The target is a DUF930 domain-containing protein from Chelatococcus reniformis: MIRMAVLAMGVTLLGVAQAAAESHLDHVLKRLEPDSRFNQVCDMAAMAAIGKSEAGLRPDRAMLDAAGPVKRVGDTATGEGAVIRSKGHWYGLSFVCETTPDRMRVRSFDYKLLGEIPQSKWEELGLWR

The starting antibody Fv, numbered sequentially along each chain, is: VH: EVKLEESGGGLVQPGGSMKLSCVASGFHFSNSFMNWVRQSPEKGLDWVAEIEMDLYDYVTHYAESVKGRFTISRDDSKNSVYLQMNNLRPEDTGIYYCTPPIVAFRYWGQGTLVTVSA VL: DVVMTQTPLSLPVSLGDQASISCRSSQSVLDKYGNNYLHWFLQKPGQSPKLLIYKASNRASGVPERFSGSGSGTDFTLKISRVEAEDLGVYFCSQDYQLPITFGGGTKLEIK

Folding the sequences together gives this model.
């Protein structure tokens, strides 16, 4: 199970240095294996999308396969068991993530927020505070 | 349900200008690239332009035939994508569709007709 | 640019016949991981294109099982096992492996 190290909030908060941050991110992404790169850009897109659209959420982690399988057809991924962490709480979502063929960008990320995951389920799903 | 509605087409003389609009709903518009694709009897389906999302600073891409004349833009607060077309030519005539790259361009609007004729 | 060539341009059939439509690309649309960036659409008169098959062989949601796609690299085929009246129209292939996105010229499926 691959977890992304790059935090979307850090990239977003550095708008003044955005050109340099994008160049650094491109270098990091290019060194990743293609499947890891896919997961990285989709996780970043999930956190950015939810942070913008859901009042009160500031995601700092995403795992798209934590509570269920991800179906992949080429650069299209769908799943019903994705999770994001915000302010020490975990939330489930279903999603569709579409990347470019080189997996450097997400062309589309769509989701449906499924609600908070009770702490009693965290160990089963590999989640932490 | 995903819905796309193009508008702003019409008749224009060569060398003229026109701005197309597309309003989208039923998906998270701000988290998707958006594309313009046109269709004419002479050239068939013909990709025109793409705009990336806020995460990628709205980077744009253009078909060579329209580069320098057309500008794609978006307003995420209005769920809208636009195509400013300048210095129009007869070969720009066609039905213009907006479409997001969701599951290989699954969703299309009805299109808006642009006719460039003397 | 990747040029997409469809054959035949017109395909007359009787209802219930099998139909087969070919699409060839001037360059491979197969990535090094086995993904073919080739898609099939149907356009009926007065309507927008409708996705049938994506990534060469995957049926879009709601598309009947009588539609199937096959092929890899540069040669692709769409098959309709038993043509119904609702299947009549113009079929297009497309690639989105690289920009510009390009489309085939179309194949008109029509009654004999």
């Amino acid at each position: 199970m691959i977890r992304m190290a790059v935090l979307a909030m850090g990239v977003t908060l550095l708008g003044v240095a955005q050109a340099a941050a994008e160049s650094h991110l491109d270098h990091v992404l290019k060194r990743l294996e293609p499947d890891s790169r896919f997961n990285q850009v989709c996780d970043m897109a999930a956190m950015a999308a939810i942070g913008k659209s859901e009042a009160g959420l500031r995601p700092d982690r995403a795992m798209l396969d934590a509570a269920g399988p991800v179906k992949r057809v080429g650069d299209t991924a769908t799943g019903e068991g994705a999770v994001i962490r915000s302010k020490g709480h975990w939330y489930g979502l279903s999603f569709v993530c579409e990347t470019t063929p080189d997996r450097m960008r997400v062309r589309s990320f769509d989701y449906k927020l499924l609600g908070e995951i009770p702490q009693s389920k965290w160990e089963e799903l590999g989640l932490w505070r | 349900e995903v819905k796309l509605e193009e508008s702003g087409g019409g008749l224009v003389q060569p060398g003229g200008s026109m701005k197309l609009s597309c309003v989208a709903s039923g998906f998270h518009f701000s988290n998707s690239f958006m594309n313009w694709v046109r269709q004419s009897p002479e050239k068939g389906l013909d990709w025109v332009a793409e705009i990336e999302m806020d995460l990628y600073d709205y980077v744009t891409h253009y078909a060579e035939s329209v580069k320098g004349r057309f500008t794609i833009s978006r307003d995420d607060s209005k769920n809208s994508v636009y195509l400013q077309m300048n210095n129009l030519r007869p070969e720009d005539t066609g039905i213009y569709y907006c479409t997001p790259p969701i599951v290989a361009f699954r969703y299309w609007g009805q299109g808006t007709l642009v006719t460039v004729s003397a | 640019d990747v040029v997409m060539t469809q054959t035949p341009l017109s395909l007359p059939v009787s209802l219930g016949d099998q139909a087969s439509i070919s699409c060839r690309s001037s360059q491979s649309v197969l990535d090094k991981y086995g993904n073919n960036y080739l898609h099939w659409f149907l356009q009926k008169p007065g309507q927008s294109p409708k996705l049938l098959i994506y990534k060469a062989s995957n049926r879009a949601s709601g598309v009947p099982e009588r539609f199937s796609g096959s092929g890899s690299g540069t040669d692709f085929t769409l098959k309709i096992s038993r043509v119904e009246a609702e299947d009549l129209g113009v079929y297009f292939c497309s690639q989105d492996y690289q920009l510009p996105i390009t489309f085939g010229g179309g194949t008109k499926l029509e009654i004999k």

The structures and changes in binding described here are all predicted, not measured.

Round 1 grafts light-chain Y37F onto the starting design, which leaves its predicted grip on the target about the same. This CDR-L1 tyrosine hydrogen-bonds to target Asp75 and rests against target Pro101. Phenylalanine gives up the hydroxyl but keeps a ring against both residues, suggesting that the hydrogen bond adds little on its own. The tyrosine stays.

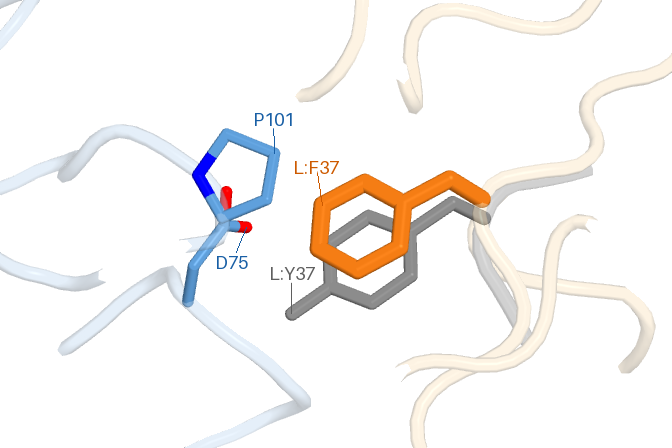
Light-chain Y37F beside target Asp75 and Pro101, with the old side chain gray, the new one orange and the target's residues blue. Dashes in these pictures mark polar contacts in a single prediction; some don't hold up in repeat predictions, and the text doesn't count them.

Round 2 pairs heavy-chain F33S with light-chain D96S, and the modelled variant probably binds less strongly than the starting design. Heavy-chain Phe33, in CDR-H1, lies across target Arg105, Val106 and Arg107, while light-chain Asp96, in CDR-L3, forms a salt bridge with that same Arg107. The serines remove both the ring packing and the charge pair, although the backbone hydrogen bond from heavy-chain position 33 to target Arg107 survives. Either loss could be responsible, and neither swap is kept.

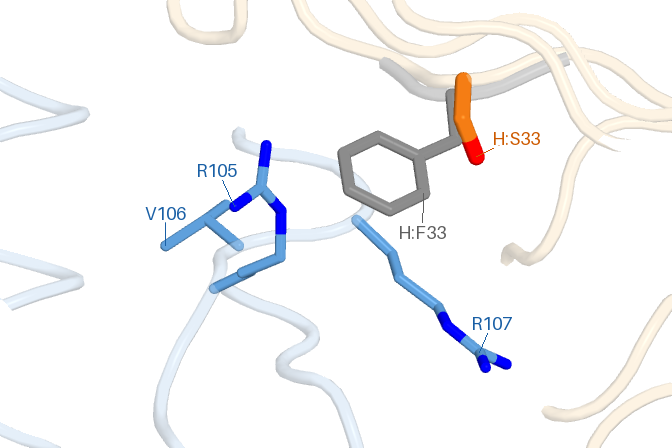
Heavy-chain F33S with target Arg105, Val106 and Arg107.

In round 3, our model estimates that heavy-chain P101A does not appreciably change binding. Alanine sits against target Arg107 as the CDR-H3 proline does, so a small side chain appears sufficient. Elsewhere, light-chain Lys55 gains a salt bridge to target Asp75 and heavy-chain His28 loses a backbone hydrogen bond to target Asp110. The starting design remains the best design so far.

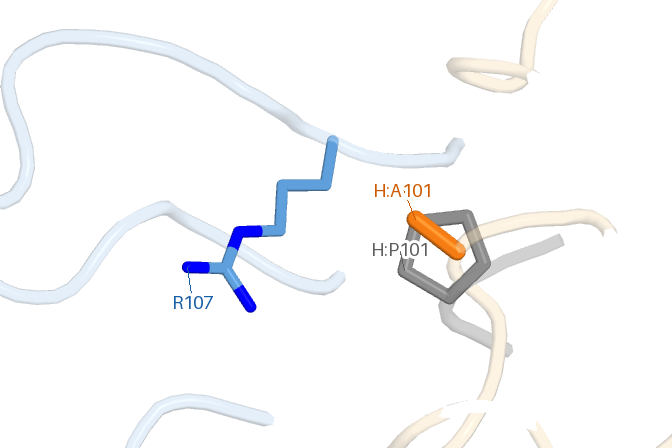
Heavy-chain P101A next to target Arg107.

Round 4 combines heavy-chain Y56R with light-chain Y54G, and one would expect this variant to bind far more weakly than the best design so far. Heavy-chain Tyr56, in CDR-H2, leans on target Arg105 and Val106 and hydrogen-bonds to the latter's backbone. Light-chain Tyr54, a framework residue, touches target Val73. Putting arginine beside target Arg105 could cause repulsion, and glycine has no side chain to pack with, but the variant cannot be placed reliably enough to check either idea. Both swaps are dropped.

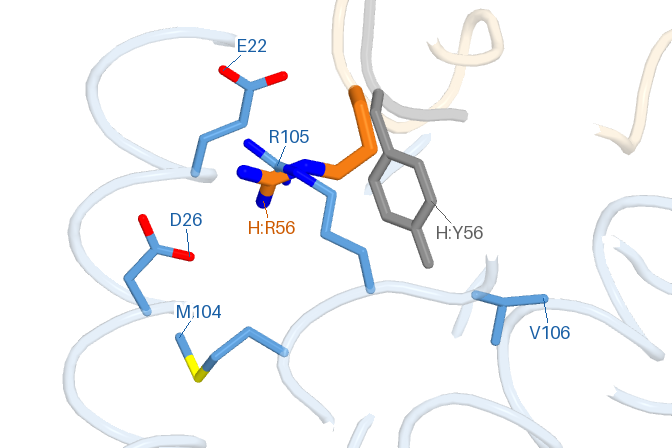
Heavy-chain Y56R laid onto the earlier design's pose, with target Glu22, Asp26, Met104, Arg105 and Val106.

In round 5, the binder bearing heavy-chain F33Y is predicted to perform like the best design so far. Tyrosine retains the packing and backbone hydrogen bond with target Arg107, but not the packing against target Arg105 and Val106. The salt bridge from heavy-chain Glu52 to target Arg105 also goes. A six-membered ring against the target's Arg107 may be enough here, but with no gain, phenylalanine stays.

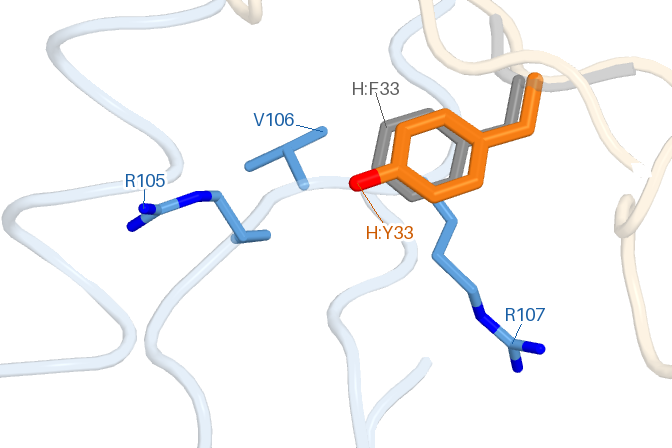
Heavy-chain F33Y with target Arg105, Val106 and Arg107.

Round 6 grafts heavy-chain P101R onto the best design so far and greatly loosens its predicted grip. The proline contacts target Arg107, so the swap would bring a long, positive side chain up against another. Crowding or repulsion would explain why alanine is tolerated and arginine is not, though there is no dependable structure of the variant to confirm it. The swap is discarded.

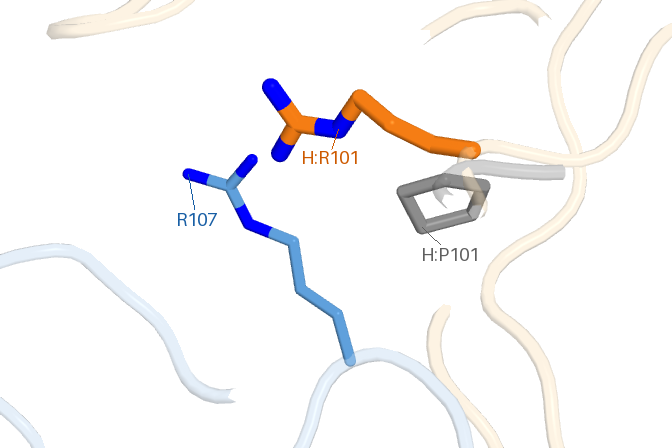
Heavy-chain P101R next to target Arg107.

Round 7 tries heavy-chain S32V, and by prediction this variant probably binds more strongly. Both serine and valine at this CDR-H1 position touch target Ser108. No new contact explains the gain, and some are lost, including those of light-chain Tyr54 and Asn58 with target Val73. The branched valine may fill the space better, or steady a stretch whose neighbors pair with the target's backbone. It joins the best design so far.

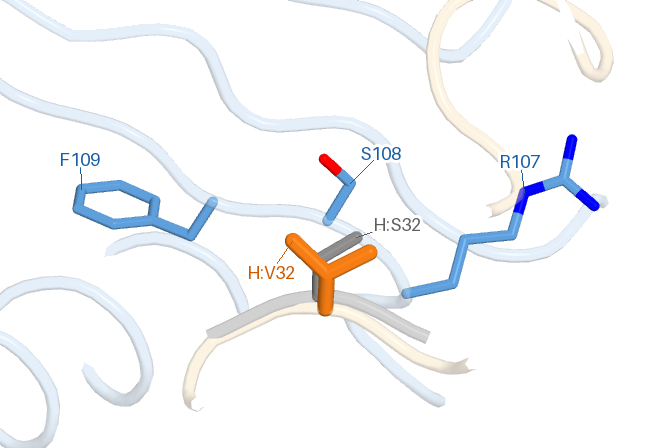
Heavy-chain S32V with target Arg107, Ser108 and Phe109.

In round 8, our model estimates that heavy-chain Y56E sharply diminishes binding. Glutamate removes the ring that lies against target Arg105 and Val106, and no trustworthy arrangement of the complex emerges. A negative charge might seem a good partner for that arginine, so repulsion alone cannot account for both this and round 4. The tyrosine's shape and its hydrogen bond to the target backbone are the likelier requirement, and it stays.

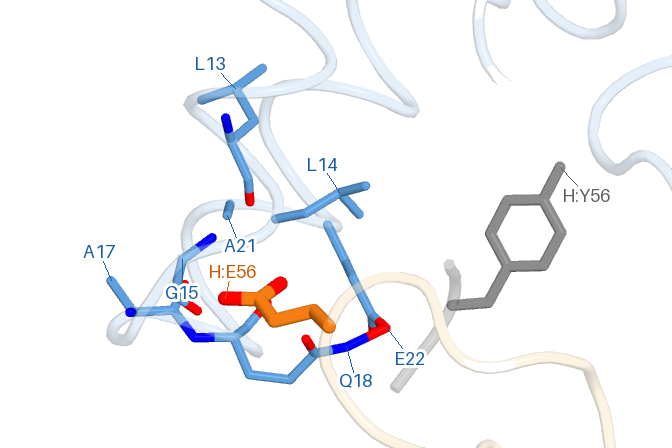
Heavy-chain Y56E laid onto the earlier design's pose, with target residues including Leu13, Leu14, Gln18 and Glu22.

Round 9 brings back heavy-chain P101A alongside light-chain Y97V, and one would expect the variant to bind more tightly than the best design so far. The alanine still meets target Arg107, and its backbone now hydrogen-bonds to target Ser108. In CDR-L3, valine only grazes target Pro101, where tyrosine packs against it. Light-chain Tyr33 gains a hydrogen bond to target Arg37, although light-chain Lys32 also comes near that like charge. Heavy-chain P101A alone is neutral in round 3, but that design lacks heavy-chain Val32, so the credit cannot be cleanly assigned. Both swaps are carried forward.

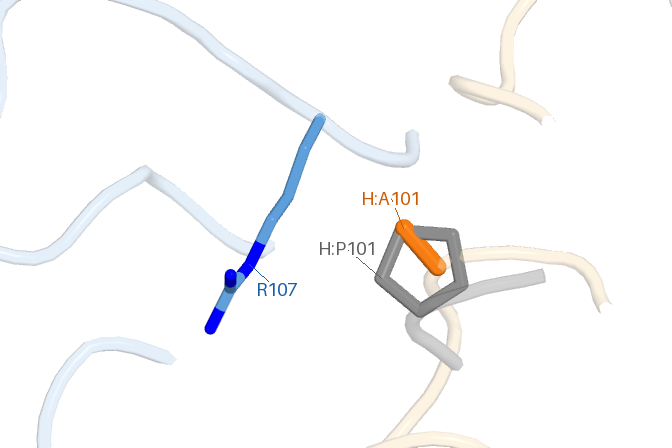
Heavy-chain P101A beside target Arg107.

In round 10, the binder bearing light-chain N58V performs like the best design so far in the prediction. By now this CDR-L2 asparagine only brushes target Val73, and valine finds no consistent partner. The position seems too peripheral for added hydrophobicity to help, and the swap is not kept.

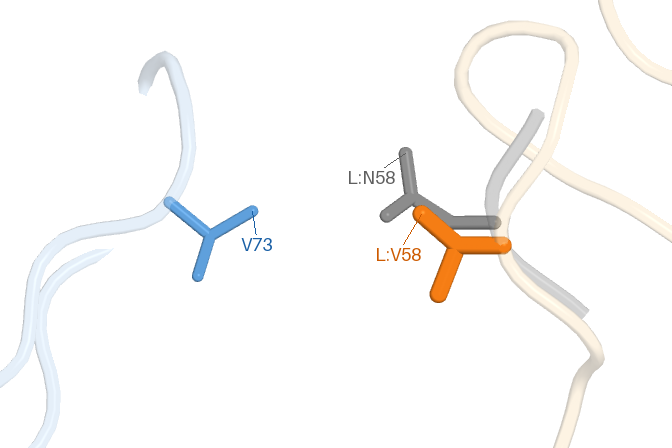
Light-chain N58V with target Val73.

Round 11 grafts on light-chain Y33F, leaving the modelled grip essentially unchanged. The CDR-L1 ring still rests on target Pro34 and Arg103, but loses its contact with target Asp102 and its hydrogen bond to target Arg37. As in round 1, the hydroxyl looks dispensable, perhaps because water can satisfy the same partner. Tyrosine is retained.

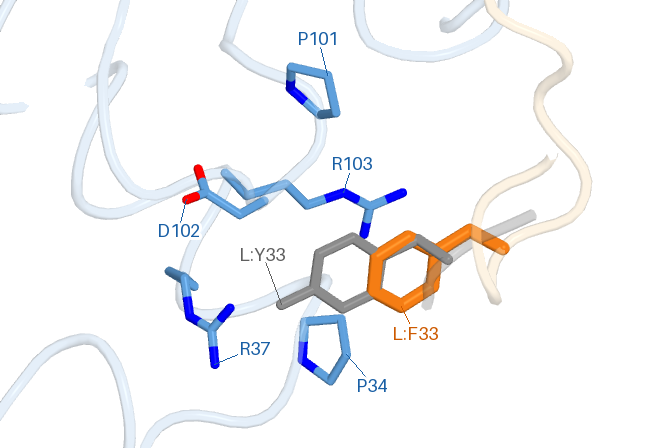
Light-chain Y33F with target Pro34, Arg37, Pro101, Asp102 and Arg103.

Round 12 tests heavy-chain H28S and F33H together, and the computed variant probably binds less strongly. Heavy-chain His28, in CDR-H1, hydrogen-bonds to target Asp110 and lies against target Tyr111, whereas serine hardly reaches the surface. Histidine at heavy-chain position 33 keeps the contacts with target Arg107 but loses target Arg105 and Val106. Tyrosine loses that packing without penalty in round 5, so the cost may lie in the smaller, more polar ring, in the other swap, or in a lost salt bridge from heavy-chain Asp76 to target Lys52. Neither swap is kept.

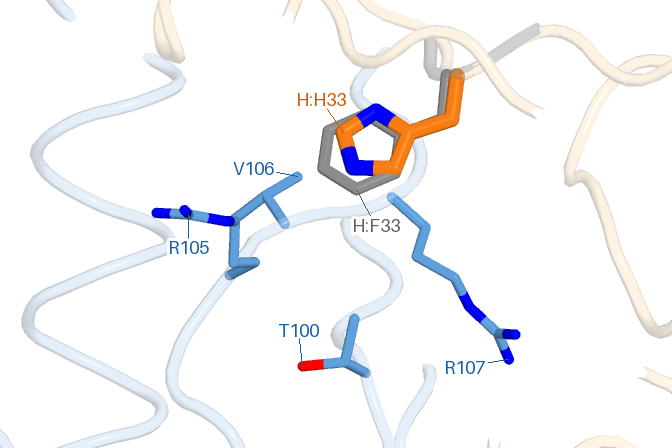
Heavy-chain F33H with target Thr100, Arg105, Val106 and Arg107.

In round 13, our model estimates that heavy-chain H28S with heavy-chain V32S diminishes binding. The serine replacing histidine touches target Asp110 but loses the hydrogen bond to it and the contact with target Tyr111. The serine replacing valine still meets target Ser108. New hydrogen bonds from heavy-chain Ser30 and Asn31 to target Lys52 apparently do not compensate, and the pair is dropped.

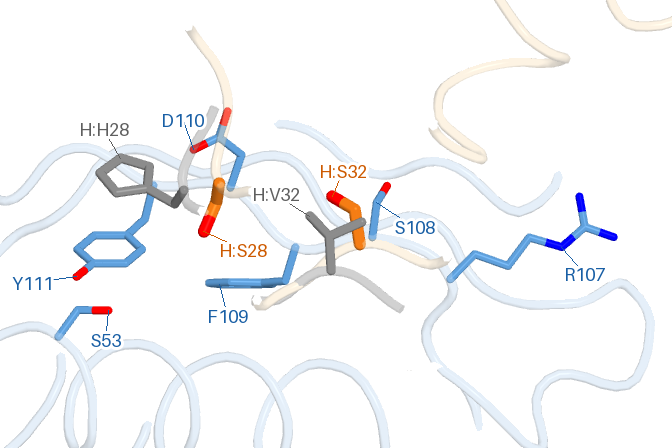
Heavy-chain H28S and V32S with target Ser53 and Arg107 through Tyr111.

Round 14 makes heavy-chain V32S alone, and one would expect this variant to bind more weakly than the best design so far. Where valine sits against target Ser108, serine only skims it and target Arg107. Heavy-chain Ala101 also loses its backbone hydrogen bond to target Ser108, and heavy-chain Met53 comes off target Arg107. This agrees with round 7, so valine stays. It also means round 13 need not reflect any cost from heavy-chain H28S.

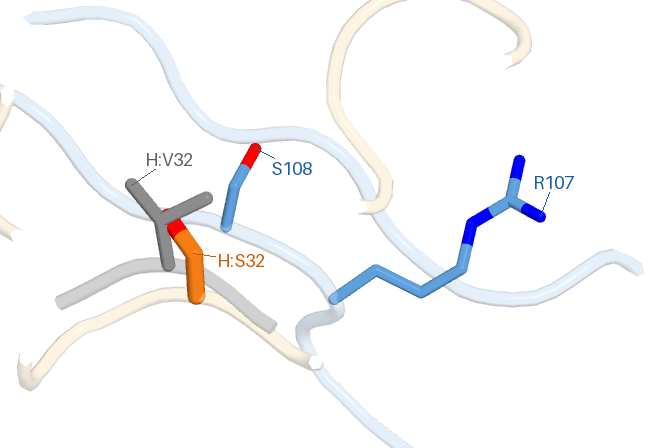
Heavy-chain V32S with target Arg107 and Ser108.

In round 15, the binder bearing light-chain Y37R and V97I is predicted to underperform the best design so far. Arginine turns the hydrogen bond with target Asp75 into a salt bridge, but gives up the ring against target Pro101 and puts positive charge near target Arg107. Isoleucine, like valine, scarcely reaches target Pro101. The contacts cast more suspicion on the arginine, though it is not tested alone, and both swaps are set aside.

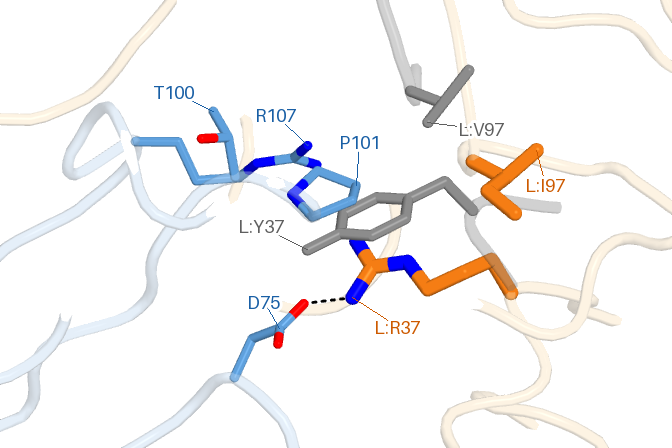
Light-chain Y37R and V97I with target Asp75, Thr100, Pro101 and Arg107.

Round 16 grafts heavy-chain Y56K and I102V onto the best design so far, severely loosening its predicted grip. The CDR-H3 isoleucine makes only glancing contact with target Glu98 and Ser108, while the tyrosine is well engaged with target Arg105 and Val106. The variant's placement is too uncertain to read new contacts from, but rounds 4 and 8 point to the missing tyrosine as the likely cause. Neither swap goes forward.

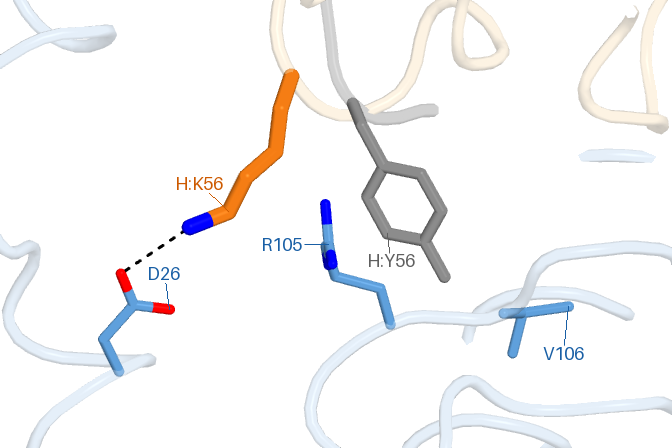
Heavy-chain Y56K with target Asp26, Arg105 and Val106.

Round 17 pairs heavy-chain V103R with light-chain D31N, and the modelled variant probably binds more strongly. In CDR-H3, arginine keeps the backbone hydrogen bond that valine makes to target Glu98, with no new salt bridge. In CDR-L1, aspartate only grazes target Pro101, whereas asparagine hydrogen-bonds to its backbone and to target Asp75. An amide can donate hydrogen bonds where a carboxylate cannot, and both swaps make the binder more positive near acidic target residues. Either could contribute, and both are kept.

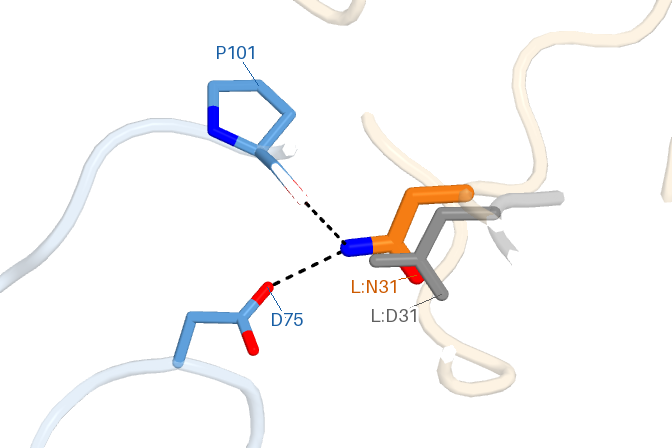
Light-chain D31N with target Asp75 and Pro101.

The best design overall carries heavy-chain S32V, P101A and V103R with light-chain D31N and Y97V. It is predicted to bind far better than the start, and its interface is modelled with confidence.

Its sequence is: VH: EVKLEESGGGLVQPGGSMKLSCVASGFHFSNVFMNWVRQSPEKGLDWVAEIEMDLYDYVTHYAESVKGRFTISRDDSKNSVYLQMNNLRPEDTGIYYCTPAIRAFRYWGQGTLVTVSA VL: DVVMTQTPLSLPVSLGDQASISCRSSQSVLNKYGNNYLHWFLQKPGQSPKLLIYKASNRASGVPERFSGSGSGTDFTLKISRVEAEDLGVYFCSQDVQLPITFGGGTKLEIK

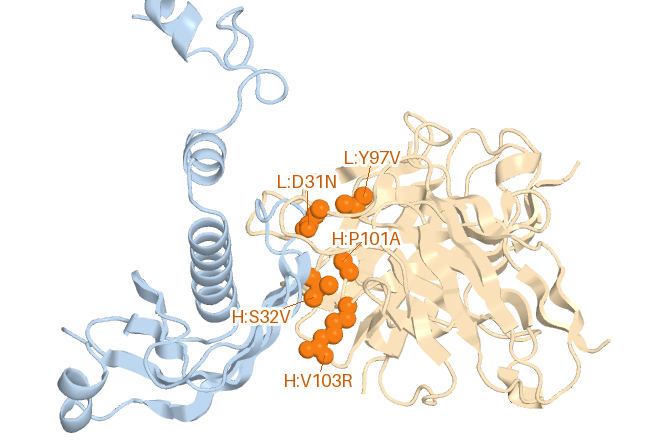
The whole final complex, with the target pale blue, the binder pale orange and the side chains that differ from the start as orange spheres.

The predictions favor a binder whose heavy chain follows the target from Arg105 to Tyr111. Heavy-chain Asn31 and Phe33 pair with the target backbone, and valine does better than serine between them. On the same chain, the preference is for phenylalanine or tyrosine at 33, a compact residue at 101 and, most clearly, tyrosine at 56. Heavy-chain His28 is worth retaining, though its contribution is never isolated.

Around that core, the favored design meets target Arg105 with heavy-chain Glu52, target Lys52 with heavy-chain Asp54 and Asp76, and target Arg107 with light-chain Asp96. It offers neutral hydrogen-bond donors to target Asp75 and keeps rings at light-chain positions 33 and 37, where either hydroxyl can be spared individually. Light-chain Asn31 with heavy-chain Arg103, and light-chain Val97 with heavy-chain Ala101, are supported as pairs. The predictions argue against a charged replacement for heavy-chain Tyr56, against stripping both the ring and the acid from target Arg107, and against bringing another arginine up beside it.